Q: The target is riboflavin synthase from a flowering plant (Mesangiospermae), an enzyme that makes vitamin B2. The binder is an antibody Fv, a VH paired with a VL.
Target sequence: MGGHFVQGHVDSTGEIVSMVPEGDSLWVKVRAPKELMRFVVPKGFIAVDGTSLTVVSVDDEDSCFDFMMVEYTQRKVVIAMKKVGEKVNLEVDILGKYVERLIKGG
Starting design, VH and VL: VH: QVHLVQSGAEVKKPGASVKVSCKASGYTFTDDYLHWVRQAPGQRLEWMGWINLKDGYTRYSQKFQDRVTITRDTSASTAYMELSSLRSEDTAVYYCALEYDDEEIRALAIWGQGTMVTVSS VL: DIVMTQSPDSLAVSLGERATINCKSSQNLYLSLIKKNRLAWYQQKPGQPPKLLFYWASTRASGVPDRFSGSGSGTDFTLTISSLQAEDVAVYYCHQDMFGLPTFGGGTKVEIK

Folding the sequences together gives this model.
């Protein structure tokens, strides 16, 4: 299983900032709402348009994260067909939400 | 079938604005893209921008981004392109064109008839 | 911006002969994640809007005659008319649509010799 449990519960939308091909892979950078960025960490997971993707780097100043798509699947075709500037649905890893609740005494 | 019908020809003076409409019939606005493309007499096709018909998000060519505004009215099934601060170089035919958001066809499949905009003193 | 370069700018071809139009992009248009080239061809006859001929470089649009074919991949693409007919007199444009910032080639005018 590559990824996290995707519940289909959209947390927010983000904006595609760049899409850059590199050989057979595609680098995608997304700007997310600032309040979601605390759940976004390198090597962690985030669902983008329902596809679980591994976060490569995070830029907290610009509120951006990027990921690299390396294999053809029907789910990744949705993202690869998108345009720069287009909105995407974001769902953060539910484990991060549970950890936050536990740390805050919940 | 889907048809795009544009507003009629316009004659404008330098410094004015023009707003061209593009009405879609046989089609309900959804998560597709409507593009505006212009062509000066004897010149190549030039992309100006697109609008996502569902959410109204726009993307403009760098050349036009300071002067062009693309909008839509979902209830009227109509998109609009407004070009401001007109110059003689803006004399062209302006086309709207529809791109469906699907895996089968990602191209400008349906074109309007074009609207001639003439800018002269 | 991705620059699309067409050659020749114009060509004159005898009726029934082959016409070949080339298009070169400044960047690779093949996207392996979708296994497609983001290239289209349009035909524009005098006084008419453009008409889609091919998308994905080689996929024929509805109603396009069999004498037209699209080929190529990556940065080099070709539109071929195997046997030119009078109604094929037009300007032909290639067009890329990588990531929502499309550009057109300069066009190739096809005339009867």
């Amino acid at each position: 299983m590559g990824g996290h449990f995707v519940q289909g519960h959209v947390d927010s939308t983000g904006e595609i900032v760049s899409m850059v091909p590199e050989g057979d892979s595609l680098w995608v950078k997304v700007r997310a709402p600032k309040e979601l960025m605390r759940f976004v960490v390198p090597k962690g997971f985030i669902a983008v348009d329902g596809t679980s993707l591994t976060v490569v780097s995070v830029d907290d100043e610009d509120s951006c994260f990027d990921f690299m798509m390396v294999e053809y699947t029907q789910r990744k075709v949705v993202i690869a067909m998108k345009k720069v500037g287009e909105k995407v649905n974001l769902e953060v890893d539910i484990l991060g939400k549970y950890v936050e609740r536990l740390i805050k005494g919940g | 079938q889907v048809h795009l019908v544009q507003s009629g020809a316009e004659v404008k003076k330098p410094g004015a604005s023009v707003k061209v409409s593009c009405k879609a019939s046989g089609y309900t606005f959804t998560d597709d893209y409507l593009h505006w493309v212009r062509q000066a007499p004897g010149q190549r096709l030039e992309w100006m921008g697109w609008i996502n018909l569902k959410d109204g998000y726009t993307r403009y060519s760098q050349k036009f981004q300071d002067r062009v505004t693309i909008t839509r009215d979902t209830s009227a099934s109509t998109a609009y392109m407004e070009l401001s601060s007109l110059r003689s170089e803006d004399t062209a035919v302006y086309y709207c064109a529809l791109e469906y958001d699907d895996e089968e066809i990602r191209a400008l499949a349906i074109w309007g008839q074009g609207t001639m905009v003439t800018v002269s003193s | 911006d991705i620059v699309m370069t067409q050659s020749p700018d114009s060509l004159a071809v005898s009726l029934g002969e082959r016409a070949t139009i080339n298009c070169k992009s400044s960047q690779n248009l093949y996207l392996s994640l979708i296994k497609k080239n983001r290239l289209a061809w349009y035909q524009q006859k005098p006084g008419q809007p453009p008409k889609l001929l091919f998308y994905w470089a080689s996929t024929r649009a509805s109603g396009v005659p069999d004498r037209f074919s699209g080929s190529g991949s990556g940065t080099d693409f070709t539109l071929t008319i195997s046997s030119l007919q009078a109604e094929d007199v037009a300007v032909y444009y290639c067009h890329q649509d990588m990531f929502g910032l499309p550009t057109f080639g300069g066009g190739t005018k096809v005339e009867i010799k």
How does the starting design sit?

A: Residues are numbered sequentially along each chain shown. Everything here about structure and binding is computed; none of it has been measured in a laboratory.

In the model, the two chains share a surface built from a target helix (Lys76 to Met81), the loop after it (Lys82 to Val84), the strand that follows (Gly85 to Lys87) and a greasy patch of Met19, Pro21, Leu26 and Met69. VH covers the charged side. Its Tyr33 and Trp50 lie against the target's Lys83, Tyr33 also hydrogen-bonds to Glu86, and Glu99 forms a salt bridge with Lys83. VL covers the greasy side. Its Phe99 sits on Met19, Pro21 and Leu26, while Leu33 and Ile34 reach Met69, Val77 and Met81. This is the first template; a design replaces it only if predicted to bind better.

Q: Start with VH CDR-H3, near the target's helix: leucine in place of Glu103. Does this design gain or lose affinity for the target?

A: It is predicted to gain affinity, by a clear margin, and it becomes the template. Glu103 only grazes the target's Gln74 and Met81, whereas Leu103 rests firmly on Met81. A likely reason is that a greasy side chain suits methionine better than a charged one. The gain comes despite the loss of a hydrogen bond from VL Ser32 to the backbone of the target's Asp24.

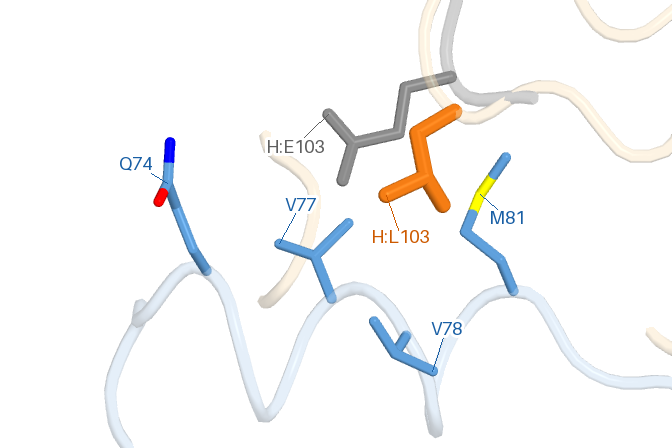
Leucine in place of VH Glu103, with the old side chain in gray, the new one in orange and the target's Gln74, Val77, Val78 and Met81 in blue. These views use one predicted model apiece and draw its polar contacts as dashes; the description keeps to bonds found in a majority of the models.

Q: Next, VH CDR-H1, over the charged strand: alanine in place of Tyr33. Does the mutation weaken or strengthen the association with the target?

A: It is predicted to weaken it greatly, so the template stays. Tyr33 lies on the target's Lys83 and hydrogen-bonds to Glu86. With alanine, the model finds no placement it can trust, so no new contacts can be read. Alanine has neither the ring nor the hydroxyl, which probably accounts for much of the loss.

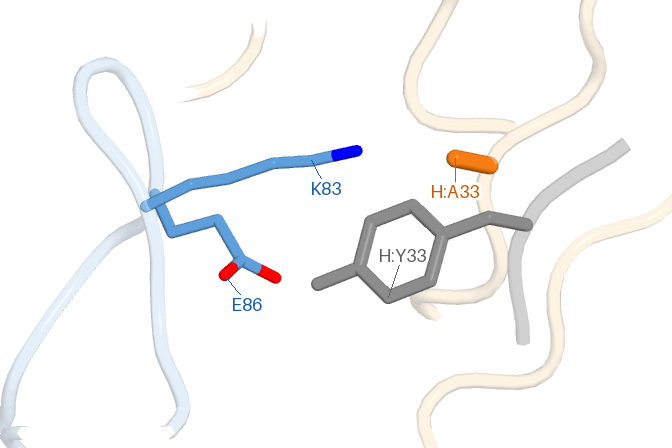
Alanine in place of VH Tyr33, shown with the target's Lys83 and Glu86.

Q: Now VL CDR-L3, at the greasy patch: methionine in place of Phe99. I need a binder at least as good as the template. Does this one clear that bar?

A: No, it is predicted to fall far short, and the template is kept. Phe99 covers the target's Met19, Pro21 and Leu26, and its backbone hydrogen-bonds to the backbone of Val84. The methionine design has no dependable pose. Methionine is also greasy, so hydrophobicity alone seems not to be enough here; the flat aromatic ring may matter.

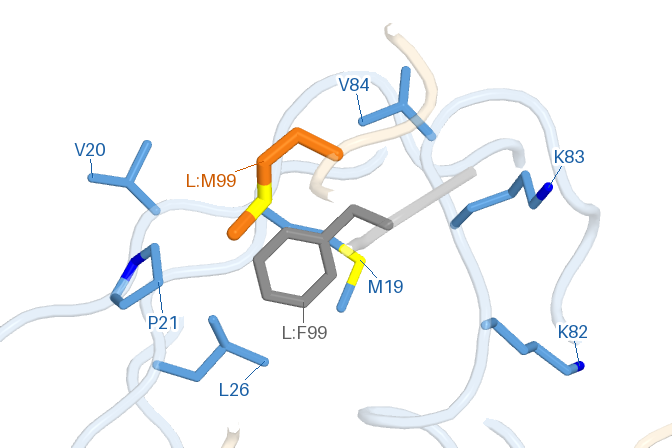
Methionine in place of VL Phe99, shown with the target's Met19, Val20, Pro21, Leu26, Lys82, Lys83 and Val84.

Q: At the same position, take leucine in place of Phe99. Is binding gained or reduced?

A: Reduced, and by a large margin, according to the prediction; the template is unchanged. Phe99 starts from the same contacts with Met19, Pro21, Leu26 and Val84, and again the replacement leaves the model without a convincing pose. Leucine is greasy but has no ring, which fits the same inference.

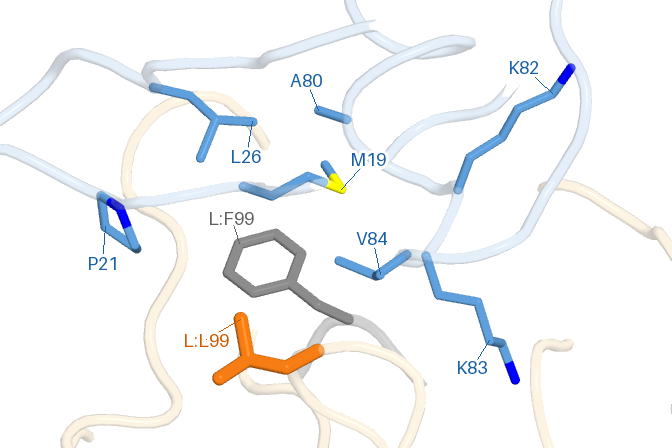
Leucine in place of VL Phe99, shown with the target's Met19, Pro21, Leu26, Ala80, Lys82, Lys83 and Val84.

Q: Move to VL CDR-L1, between the helix and the greasy patch: phenylalanine in place of Leu33. Would this design bind the target less well than the template?

A: Yes, less well, by a plain but not drastic margin in the prediction. The template stands. Leu33 touches the target's Leu26, Met69, Glu71, Lys76 and Ala80. Phe33 keeps most of these, gives up Leu26 and picks up Tyr72, while VH Tyr57 gains contact with Glu15. The contact list is about as long as before, so it doesn't explain the drop; the bulkier ring may simply fit less comfortably.

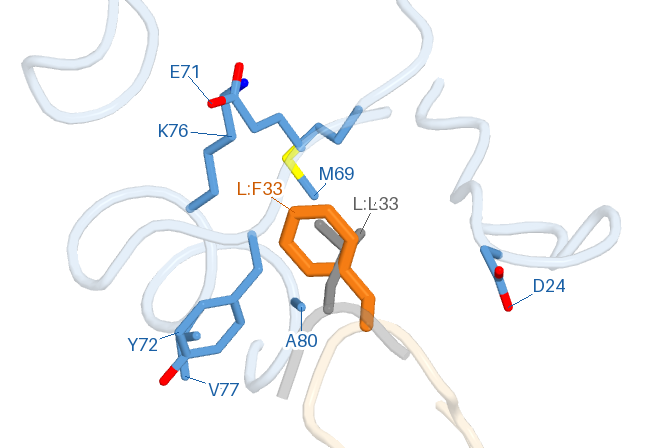
Phenylalanine in place of VL Leu33, shown with the target's Asp24, Met69, Glu71, Tyr72, Lys76, Val77 and Ala80.

Q: Back to VH, in CDR-H2 beside the target's Gly85: glutamine in place of Tyr57. Does it gain or lose affinity?

A: A clear gain in affinity is predicted, and this design becomes the template. Tyr57 rests against Gly85. Gln57 instead uses its side chain to hydrogen-bond to the backbone of Gly85. Glycine offers no side chain to grip, so a polar group that reaches its backbone is plausibly the better match.

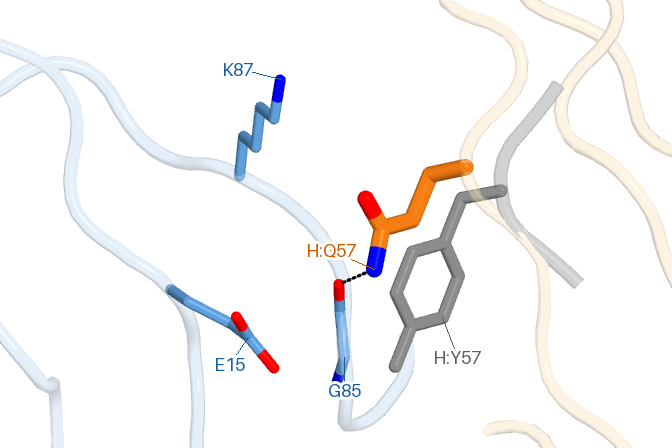
Glutamine in place of VH Tyr57, shown with the target's Glu15, Gly85 and Lys87.

Q: In VH CDR-H3, facing the target's Lys83, consider lysine in place of Glu99. Does the mutation weaken or strengthen the association?

A: The prediction is a severe weakening, so the template remains. Glu99 makes a salt bridge with Lys83. Lysine reverses the charge, setting positive against positive, and the model no longer settles on a credible pose. Repulsion in place of attraction is the likely cause.

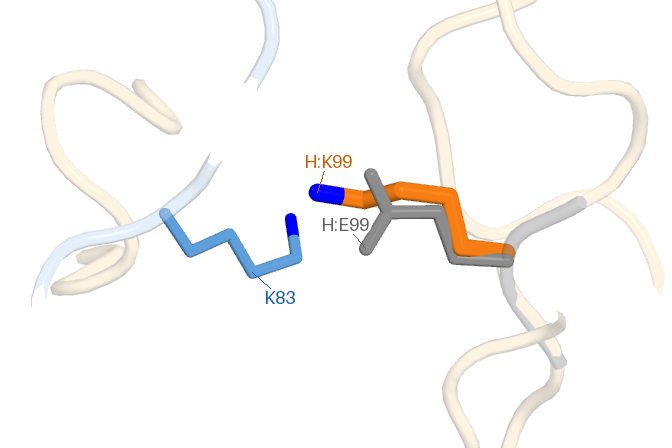
Lysine in place of VH Glu99, laid onto the earlier design's pose, shown with the target's Lys83.

Q: Return to VL position 33, this time with isoleucine in place of Leu33. Is it at least as good as the template?

A: Yes, it is predicted to match it, with no real difference either way. With no improvement, the template keeps its leucine. Leu33 touches the target's Leu26, Met69 and Glu71; Ile33 loses Leu26 but reaches Val70, Lys76 and Ala80 while keeping the other two. Leucine and isoleucine are similar in size and greasiness, so near-equivalence is unsurprising. It also suggests that losing Leu26 is not what hurts the phenylalanine design.

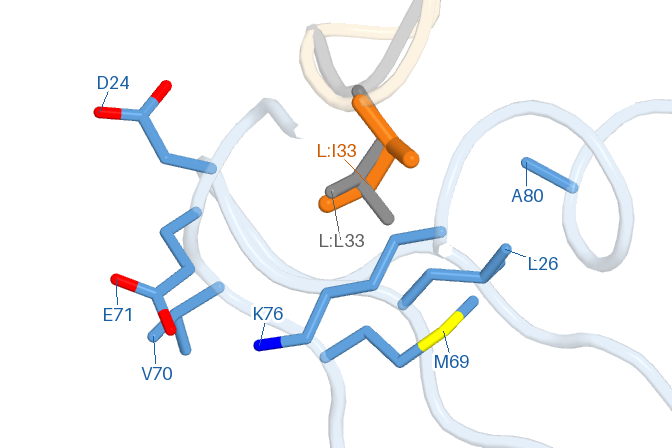
Isoleucine in place of VL Leu33, shown with the target's Asp24, Leu26, Met69, Val70, Glu71, Lys76 and Ala80.

Q: Two residues earlier in VL CDR-L1, try phenylalanine in place of Leu31. Is binding gained or reduced?

A: Reduced, with a large loss predicted, and the template holds. Leu31 has only light contact with the target's Pro21 and Ala80. Phe31 leaves the design without a reliable pose. Since so little contact is at stake, the loss of Leu31 itself is a poor explanation; the extra bulk may disturb the fit around it.

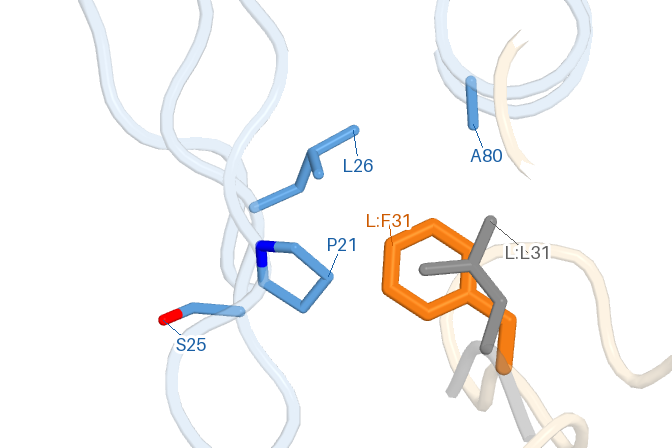
Phenylalanine in place of VL Leu31, shown with the target's Pro21, Ser25, Leu26 and Ala80.

Q: Revisit VH CDR-H1 with proline in place of Tyr33. Would this design bind less well than the template?

A: Yes, far less well in the prediction, and the template is retained. Tyr33 lies against the target's Lys83 and Glu86 and hydrogen-bonds to Glu86. As with alanine, the proline design yields no pose worth trusting. Neither replacement has an aromatic ring or a hydroxyl, so both results are consistent with a need for tyrosine's features.

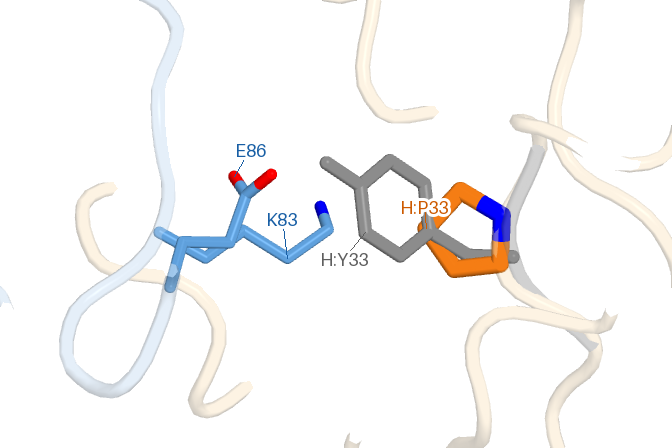
Proline in place of VH Tyr33, laid onto the earlier design's pose, shown with the target's Lys83 and Glu86.

Q: What about a larger aromatic in VL CDR-L3, tryptophan in place of Phe99? Does it gain or lose affinity?

A: It is predicted to lose a great deal of affinity, and the template stays. Yet the modelled contacts look healthy. Trp99 keeps Met19, Pro21, Leu26 and the backbone hydrogen bond to the target's Val84, and adds side-chain contact with Val84. VL Ser32 even gains a hydrogen bond to the backbone of Asp24, and VH Asp31 is no longer close to the like-charged Glu86. The contacts do not explain this result. Having a ring is evidently not sufficient, and tryptophan's size may be the problem.

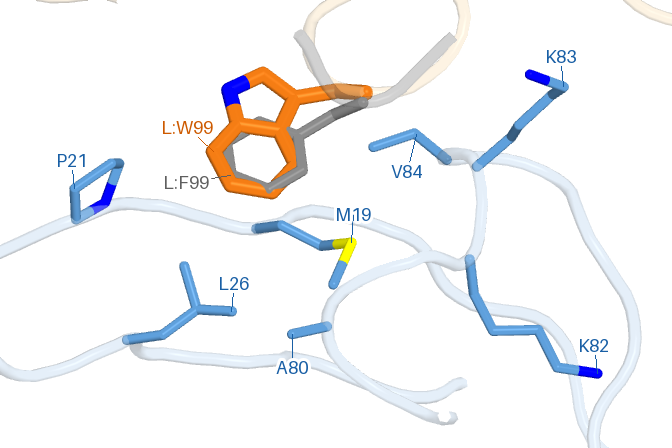
Tryptophan in place of VL Phe99, shown with the target's Met19, Pro21, Leu26, Ala80, Lys82, Lys83 and Val84.

Q: Right beside it, consider tryptophan in place of VL Gly100. Does the mutation weaken or strengthen the association?

A: It weakens it severely, by prediction; the template is unaltered. Gly100 makes only slight contact with the target's Lys83. Tryptophan puts the largest side chain where there was none, and no trustworthy pose results. Crowding is the probable reason.

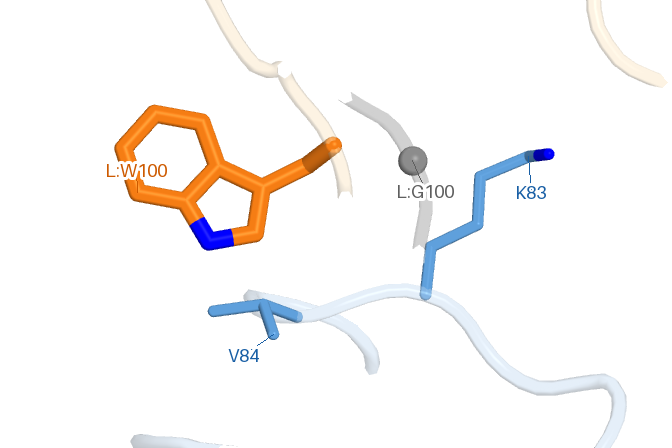
Tryptophan in place of VL Gly100, laid onto the earlier design's pose, shown with the target's Lys83 and Val84.

Q: Now VL CDR-L1 against the helix, with phenylalanine in place of Ile34. Does it at least equal the template?

A: No, it is predicted to fall well short, so the template carries on. Ile34 nestles against the target's Val77 and Met81. The phenylalanine design has no well-defined pose. Both residues are greasy, so the difference in size and shape is the likelier culprit.

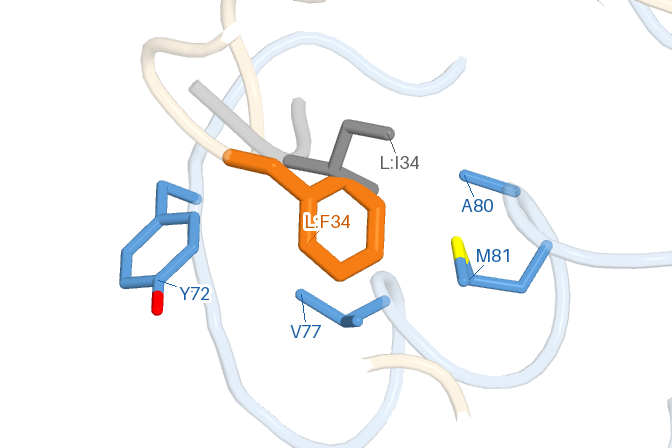
Phenylalanine in place of VL Ile34, laid onto the earlier design's pose, shown with the target's Tyr72, Val77, Ala80 and Met81.

Q: In VH CDR-H2, next to the target's Val84, take threonine in place of Arg59. Is binding gained or reduced?

A: Gained, by a clear margin in the prediction, and this design is the new template. The side chain of Arg59 hydrogen-bonds to the backbone of Val84 and also lies against that residue. Thr59 keeps the hydrogen bond but not the broader contact. Elsewhere, VL Leu33 gains Ala80 and VL Leu101 gains Val84. Perhaps a small, uncharged side chain does the polar job here without burying a charge that has no partner.

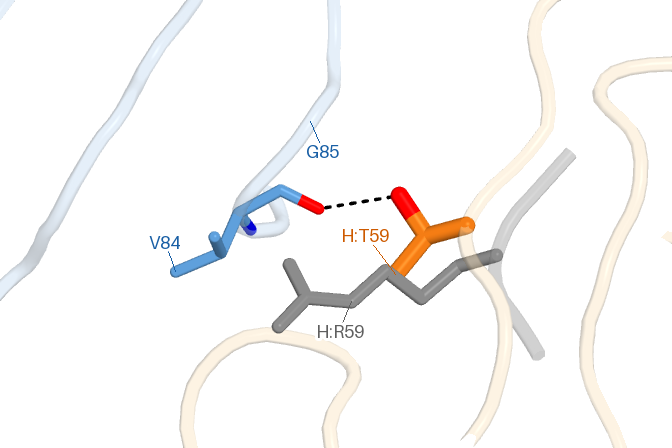
Threonine in place of VH Arg59, shown with the target's Val84 and Gly85.

Q: And in VH CDR-H3, beside Leu103, alanine in place of Asp102? Would it bind less well than the template?

A: Yes, less well, by a plain margin in the prediction, and the template is kept. Asp102 has only glancing contact with the target's Met81, and Ala102 has no lasting contact at all. The changes nearby are mixed. VH Leu103 loses its hold on Met81, while VL Asp97 gains a salt bridge with Lys83 and VL Ser32 shifts its hydrogen bond to the backbone of Asp24. The loss at Leu103 may outweigh the gains, but that is only an inference.

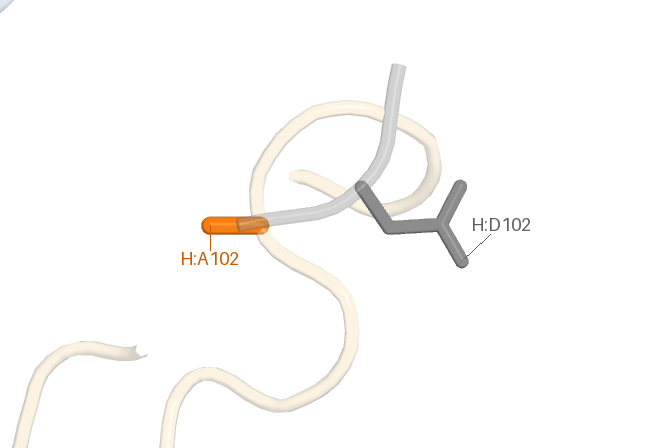
Alanine in place of VH Asp102, with the old binder laid onto the new pose and no target residue close enough to be drawn.

Q: Which design is the overall best, then?

A: The one with VH Leu103, Gln57 and Thr59 together, and VL unchanged. It is predicted to bind far better than the starting design, though its modelled interface is only moderately confident.
Final design, VH and VL: VH: QVHLVQSGAEVKKPGASVKVSCKASGYTFTDDYLHWVRQAPGQRLEWMGWINLKDGQTTYSQKFQDRVTITRDTSASTAYMELSSLRSEDTAVYYCALEYDDLEIRALAIWGQGTMVTVSS VL: DIVMTQSPDSLAVSLGERATINCKSSQNLYLSLIKKNRLAWYQQKPGQPPKLLFYWASTRASGVPDRFSGSGSGTDFTLTISSLQAEDVAVYYCHQDMFGLPTFGGGTKVEIK

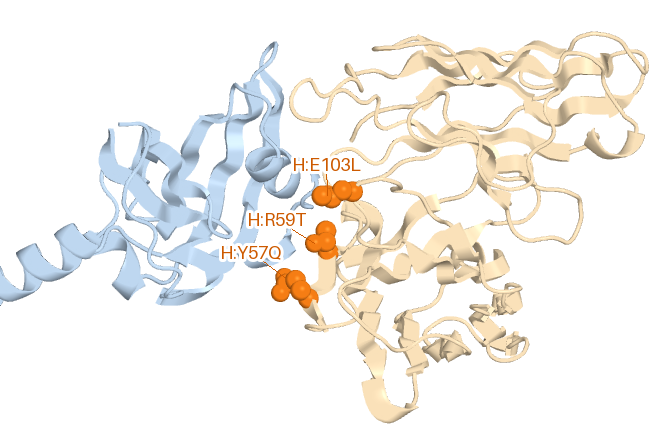
The whole final complex, with the target in pale blue, the binder in pale orange and the side chains that differ from the start as orange spheres.

Q: What does this target want from a binder?

A: On the VH side, the predictions favor tyrosine at position 33, over the target's Lys83 and Glu86, since alanine and proline both fail badly. They favor a negative charge at 99 to pair with Lys83; a positive one there is to be avoided. At 57 and 59, modest polar side chains that hydrogen-bond to the backbone of Gly85 and Val84 do better than tyrosine and arginine. At 103, a greasy side chain on Met81 beats a charged one, and Asp102 beside it is better left than cut to alanine.

On the VL side, phenylalanine at 99 is favored over methionine, leucine and tryptophan, so both a ring and the right size seem to matter. Position 33 accepts leucine or isoleucine but does less well with phenylalanine. Leucine at 31, isoleucine at 34 and glycine at 100 should not be swapped for the large aromatics tried there.

The broad lesson is to match charge at Lys83, reach for exposed backbone with small polar groups, and fill the greasy patch without overfilling it.